Scientist: The target is a head-tail adaptor protein from Enterobacterales: MRAGDLKDRVMLQKPVTSRAASGQQVITFEDVKPVWAKLEPISNRKIREGAQDQIVDTYLITLRPRDDVQKGWRVVTKHLIFTVRSPDRSKRDRLVLTGEADIVDDRTSGKSRA

The starting design is a 75-residue minibinder: GEDDDDPDAGRPLSDDNILFLFNLRFRRFSPRDVRRFRSVFVRAAKRDPRSVNRWFRMSDAELRRDMRRLGRLLQ

Co-folded model of the target and the binder:
Amino acid sequence: MRAGDLKDRVMLQKPVTSRAASGQQVITFEDVKPVWAKLEPISNRKIREGAQDQIVDTYLITLRPRDDVQKGWRVVTKHLIFTVRSPDRSKRDRLVLTGEADIVDDRTSGKSRA
Amino acid sequence: GEDDDDPDAGRPLSDDNILFLFNLRFRRFSPRDVRRFRSVFVRAAKRDPRSVNRWFRMSDAELRRDMRRLGRLLQ
């Protein structure tokens, strides 16, 4: 795999548990490192969220090999934010992530409270 | 995280890459700071792409200092 195959600059984020002012535990995301990536859309599918269907975009996200990325991390791009669902390390010269776009329609999320 | 021993860290960044990274790093900065530092960030990242990883690891205060310093050096 050549560097030229990875054409997008993206930010890796890891989940961090912290406490809100109320004392509740919340998950936030910490920037880890900008990396080069290849972004390949592979599907759109409906998933159920509450009483409404949502559209989820799934991408293969190819990076250089690295050991730290896990399920639950995020990949932030110019257009979409992906939640990592699975890292695939079966190829020695790359890391391939399955990432789902963290998309909730603003109109539907406002109606579902919070 | 990983160290910045990324073999691609010095790879040239397009203007679109740099603007994406700028908008991300300065997302919580005031509009005044955004206007003040945008050109400095773009020019510095074009000259030395490795600096971008460092700017994401810095505190906001350290980043402001670095942007002011680079603004003087690039002007």
């Amino acid at each position: 795999m050549r560097a030229g195959d990875l054409k997008d600059r993206v930010m890796l984020q890891k989940p961090v548990t912290s406490r809100a002012a109320s004392g509740q535990q919340v998950i936030t995301f910490e920037d880890v490192k900008p990396v080069w990536a290849k972004l390949e859309p592979i599907s759109n599918r409906k998933i159920r969220e509450g009483a409404q269907d949502q559209i989820v975009d799934t991408y293969l996200i190819t990076l250089r090999p690295r050991d730290d990325v896990q399920k639950g991390w995020r990949v932030v791009t110019k257009h979409l934010i992906f939640t990592v669902r699975s890292p695939d390390r079966s190829k020695r010269d790359r890391l391939v992530l399955t990432g789902e776009a963290d998309i909730v329609d603003d109109r539907t999320s406002g109606k579902s409270r919070a | 995280g990983e160290d910045d021993d990324d073999p691609d860290a010095g790879r040239p960044l397009s203007d679109d890459n740099i603007l994406f990274l700028f908008n991300l790093r300065f997302r919580r900065f005031s509009p005044r700071d955004v206007r003040r530092f945008r050109s400095v960030f773009v020019r510095a990242a074009k000259r030395d792409p490795r600096s971008v990883n460092r700017w994401f690891r810095m505190s906001d205060a350290e980043l402001r200092r670095d942007m002011r310093r680079l603004g003087r050096l690039l002007q």

How does it sit?

Colleague: Its first helix lays N17, F20, L21 and L24 against the target's strands, around R9 and M11. The preceding loop meets target W36 and R64, while binder F56, in the third helix, rests on target M11 and P34. All structures and outcomes here are computed, not measured.

Scientist: The first step makes G10D and R28N, at binder loop positions with no steady target contact. What happens?

Colleague: Computed binding goes up, and both enter the parent sequence, the running best on which each step builds. Neither new residue settles against the target, so contacts don't explain the gain.

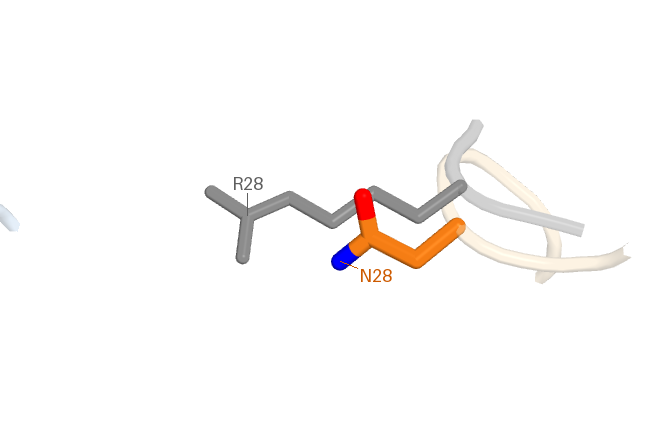
R28N, with the old side chain gray and the new orange; target residues, blue elsewhere, are too distant to draw. The close-ups each come from a single predicted structure, whose polar contacts are dashed; the text counts only contacts that most of the models share.

Scientist: What about D16W with R27Y? Binder D16, in the first helix, forms a salt bridge with target K78, and loop residue R27 forms one with target D31.

Colleague: The pair ranks far lower and is dropped. No reliable pose emerges. Losing both charge pairs may be responsible, but neither replacement is isolated.

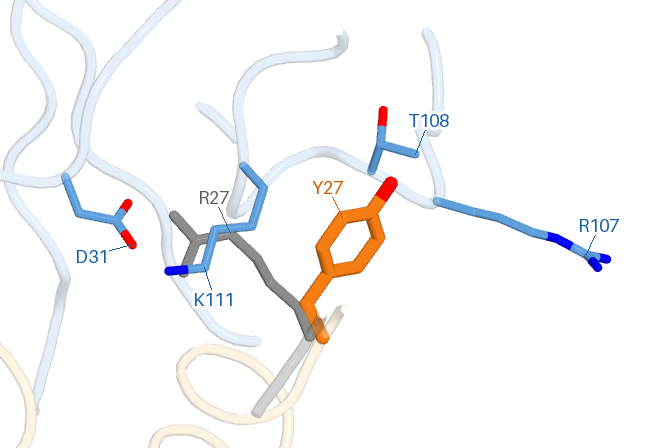
R27Y beside target D31, R107, T108 and K111.

Scientist: And F56W, enlarging the ring that rests on target M11 and P34?

Colleague: The predicted effect is positive, so W56 stays. It keeps both contacts and also touches target D31, donating a hydrogen bond that phenylalanine cannot. That probably outweighs a lost hydrogen bond between binder N53 and target R9.

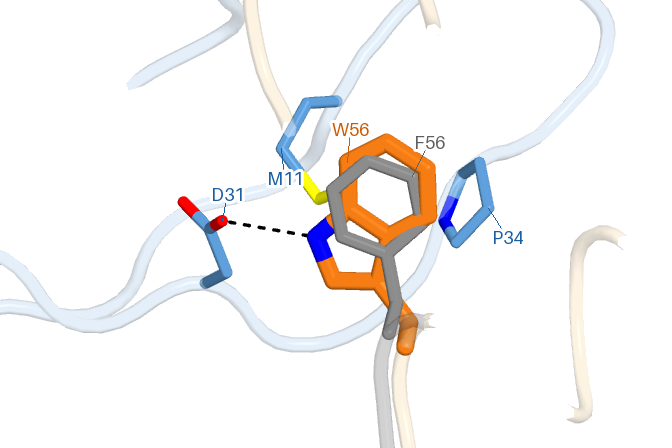
F56W with target M11, D31 and P34.

Scientist: Binder loop residue R11 hydrogen-bonds to the backbone of target A3 and L6 and leans on target W36. What does R11E do?

Colleague: Computed binding goes down sharply, and R11 stays. Glutamate still touches W36 but loses the backbone bonds, probably because it cannot donate to carbonyl oxygens. Binder D6 also loses its salt bridge to target K33.

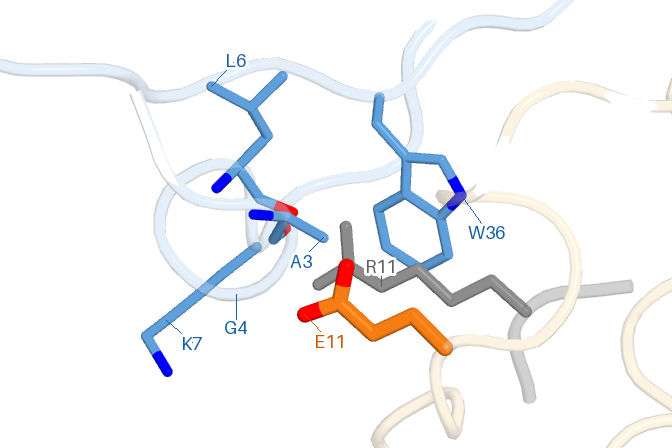
R11E with target A3, G4, L6, K7 and W36.

Scientist: Binder F20 nestles among target R9, V10, V76, T77 and K78. How does F20Q fare?

Colleague: It is strongly disfavored by the calculation and discarded. The binder's placement becomes uncertain, suggesting that a flexible amide cannot fill in for the broad ring.

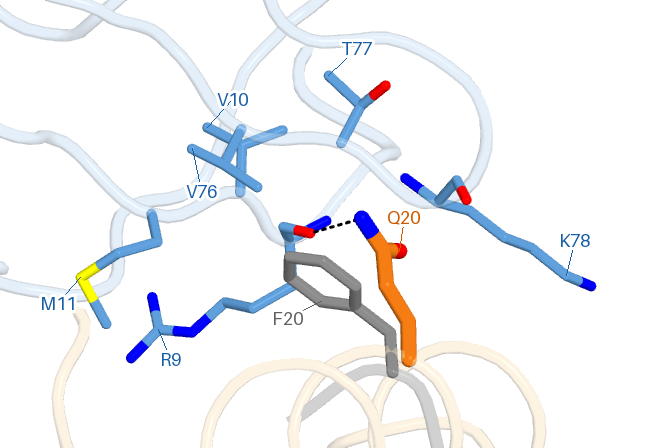
F20Q among target R9, V10, M11, V76, T77 and K78.

Scientist: Suppose R11V and F20S come together, changing both the backbone-binding arginine and that ring?

Colleague: The predicted effect is strongly negative, and neither is kept. There is no dependable pose. Valine's side chain cannot hydrogen-bond and serine covers little surface, so either could contribute.

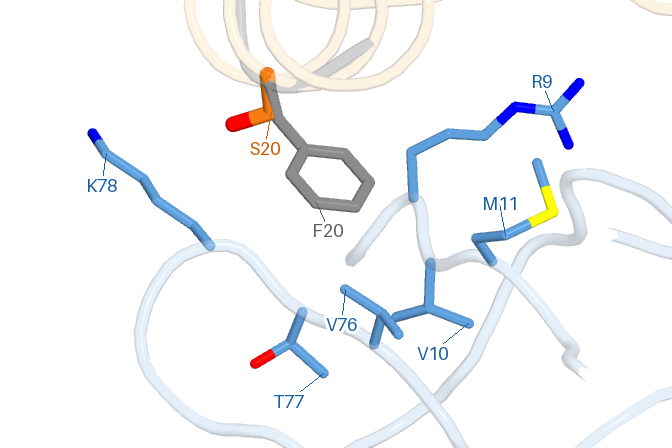
F20S, laid onto the earlier design's pose, near target R9, V10, V76 and K78.

Scientist: And F20L with L24F? That moves the ring one helical turn, to where L24 touches target M11.

Colleague: It ranks far lower, leaving the parent sequence unchanged. The binder cannot be placed with confidence. Shape at each position may matter more than overall hydrophobicity, though the two effects are inseparable here.

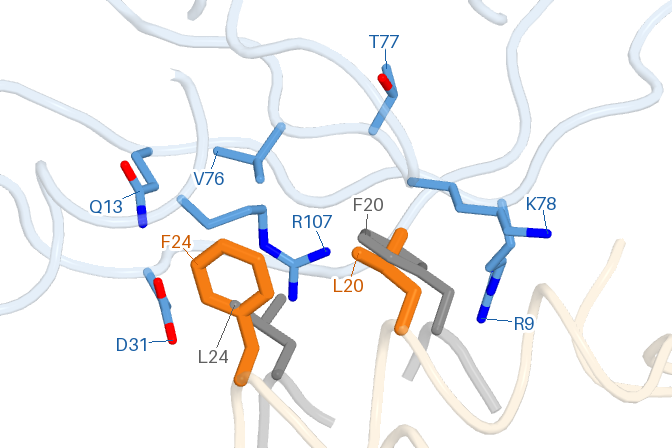
F20L and L24F near target R9, D31, V76 and K78.

Scientist: What if R11Y puts a ring where arginine meets target W36 and the backbone of A3 and L6?

Colleague: That is predicted to be very harmful, so arginine remains. No clear pose results. Tyrosine's single hydroxyl on a rigid ring probably cannot reproduce arginine's several donors on a flexible chain.

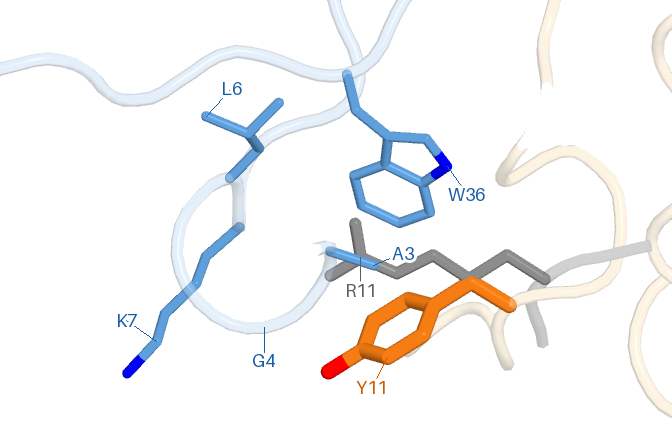
R11Y near target A3, L6 and W36.

Scientist: Binder W56 touches target M11 and P34 and hydrogen-bonds to target D31. How about W56M?

Colleague: Computed binding goes down, and tryptophan is retained. Methionine touches only M11. The bond from binder N53 to target R9 returns, but apparently cannot make up for the ring's packing and hydrogen bond.

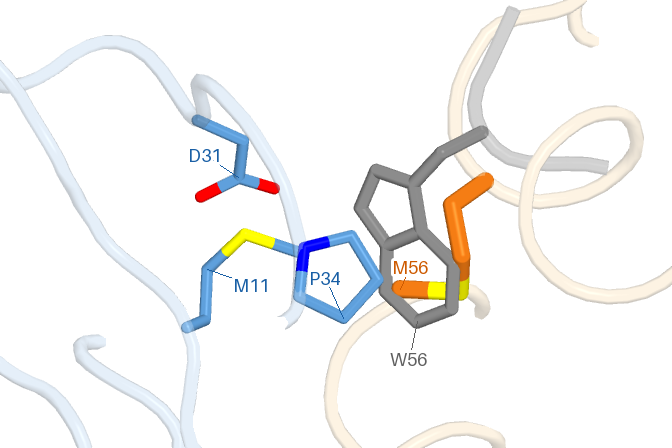
W56M with target M11, D31 and P34.

Scientist: The next step pairs L24I with N53R. Binder L24 rests on target M11, while N53, in the third helix, grazes target R9, K33 and P34.

Colleague: The calculation strongly disfavors this pair, and it is set aside. I24 only brushes target M11, D31 and V76, and R53 finds no lasting partner. Binder W56 loses target D31, and binder D6 its bridge to target K33, although binder N17 gains a bond to the target's K7 backbone. Either replacement might shift how the helices sit.

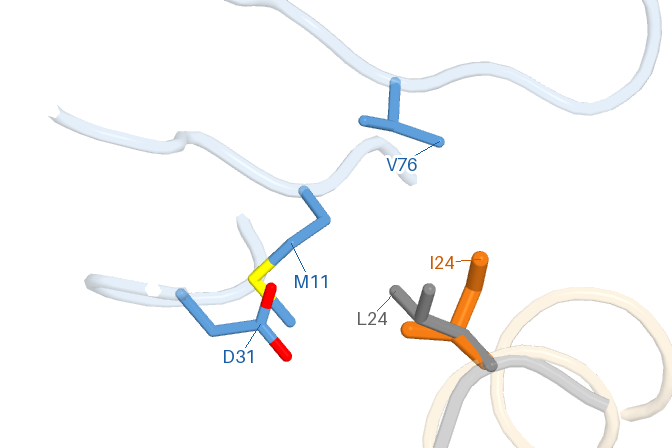
L24I with target M11, D31 and V76.

Scientist: Binder N17 lies against target R9 and W36 and hydrogen-bonds to the R9 backbone. What comes of N17D?

Colleague: It ranks higher and joins the parent sequence. Aspartate keeps the packing, loses the backbone bond and forms a salt bridge with target K78, which binder D16 gives up. A negative charge probably suits this spot between two basic target residues.

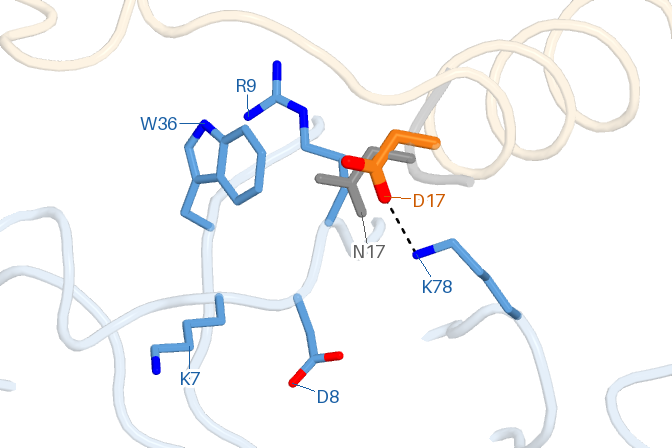
N17D with target K7, D8, R9, W36 and K78.

Scientist: Binder loop residue L13 also lies against target R9 and W36. What about L13F?

Colleague: Computed binding falls steeply, so leucine stays. Phenylalanine touches the same residues, and the contacts don't explain the drop.

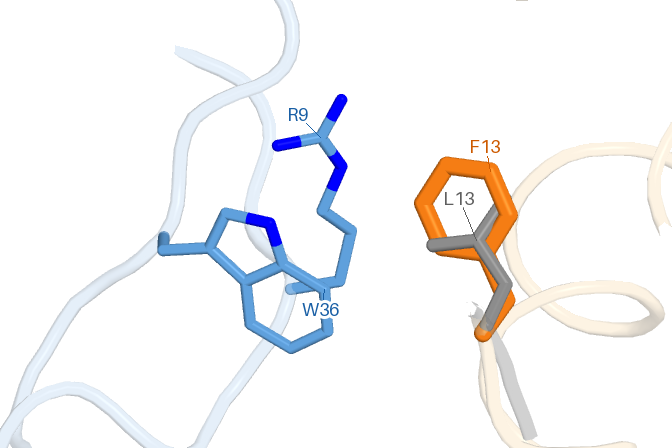
L13F with target R9 and W36.

Scientist: And R11D with L13K? Both old residues touch target W36, with R11 also holding the target backbone and L13 meeting target R9.

Colleague: The combination ranks far lower and is not adopted. Its pose is unresolved. Aspartate lacks arginine's donors, and lysine may be repelled by target R9, but their shares are unknown.

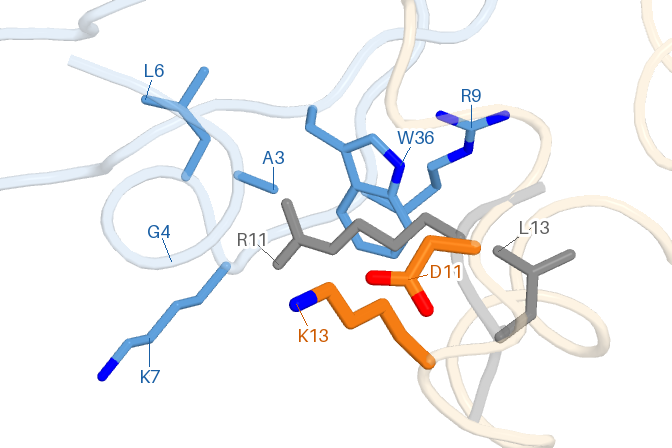
R11D and L13K near target A3, L6, R9 and W36.

Scientist: How about R11Q with R27L, replacing the arginines that reach the target's backbone and its D31?

Colleague: The predicted effect is negative, and both arginines stay. Q11 keeps target W36 and the bond to L6 but loses A3, while L27 has no steady partner. Glutamine's ability to donate may explain why this loss is milder than with R11E, though the second replacement clouds the comparison.

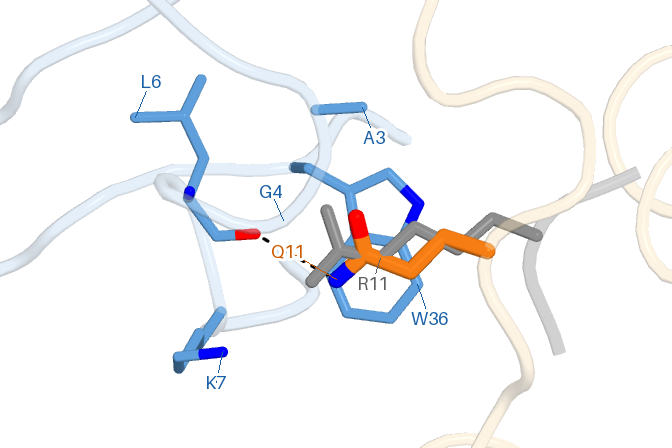
R11Q near target A3, L6 and W36.

Scientist: What of E2A with F20Y? Binder loop residue E2 has no regular contact, while F20 sits between target R9 and V10 and the V76 to K78 stretch.

Colleague: Together they are predicted to be harmless, ranking about level, and the parent sequence stands. A2 also stays free. Tyrosine keeps the packing except on target V76, and hydrogen-bonds to the backbone of target M11 and V76. The preserved ring probably explains the tolerance.

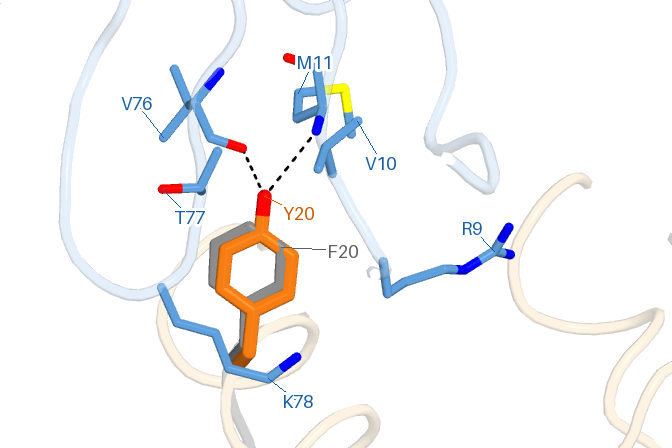
F20Y among target R9, V10, M11, V76, T77 and K78.

Scientist: Then R11W with V52Q? R11 holds the target backbone beside W36, and V52, in the third helix, touches target P34.

Colleague: Computed binding goes far down, and neither carries forward. W11 touches target W36 but loses both backbone bonds. Q52 keeps P34 and adds a hydrogen bond to target R9. The missing backbone bonds are a plausible cause, though V52Q may contribute.

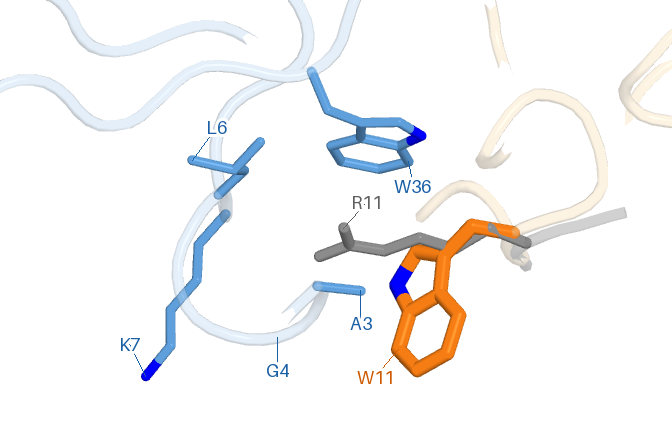
R11W near target A3, L6 and W36.

Scientist: Binder loop residue D6 forms a salt bridge with target K33. What does D6W do?

Colleague: It is disfavored by the calculation, so D6 remains. W6 lies against target R9 and W36 and makes a backbone hydrogen bond to target R64. Binder D5 gains contacts with target R9, V35 and W36. However, the K33 bridge goes, binder P7 and D8 lose their packing against R64, and D8 also leaves W36. The loop seems to rearrange, giving up more than it gains.

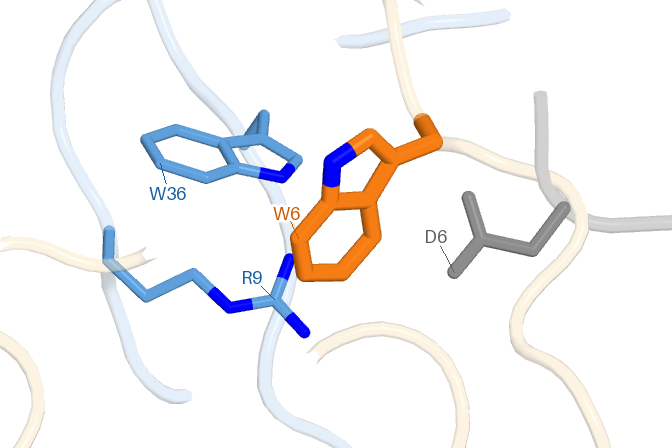
D6W with target R9 and W36, the old binder laid onto the new pose.

Scientist: Which design is best overall?

Colleague: The one carrying G10D, N17D, R28N and F56W, which ranks far above the start and has a confidently predicted interface: GEDDDDPDADRPLSDDDILFLFNLRFRNFSPRDVRRFRSVFVRAAKRDPRSVNRWWRMSDAELRRDMRRLGRLLQ

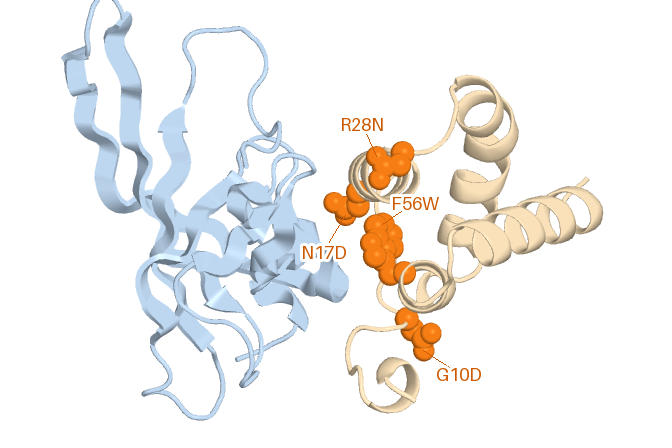
The final complex, with the target pale blue, the binder pale orange and side chains that differ from the start as orange spheres.

Scientist: So what does this target want from a binder?

Colleague: The predictions favor arginine at binder position 11, donating to the target's A3 and L6 backbone, and phenylalanine or tyrosine at 20. They favor aspartate at 17 to pair with target K78, and tryptophan at 56 to cover target M11 and P34 while bonding to D31. Leucine is preferred to phenylalanine at 13, and aspartate to tryptophan at 6. Binder L24 and R27 look worth keeping for target M11 and D31, though that evidence comes only from paired replacements.

The calculation argues against removing the donors at 11 or the rings at 20 and 56, and against assuming that a larger side chain or an extra hydrogen bond will improve the fit.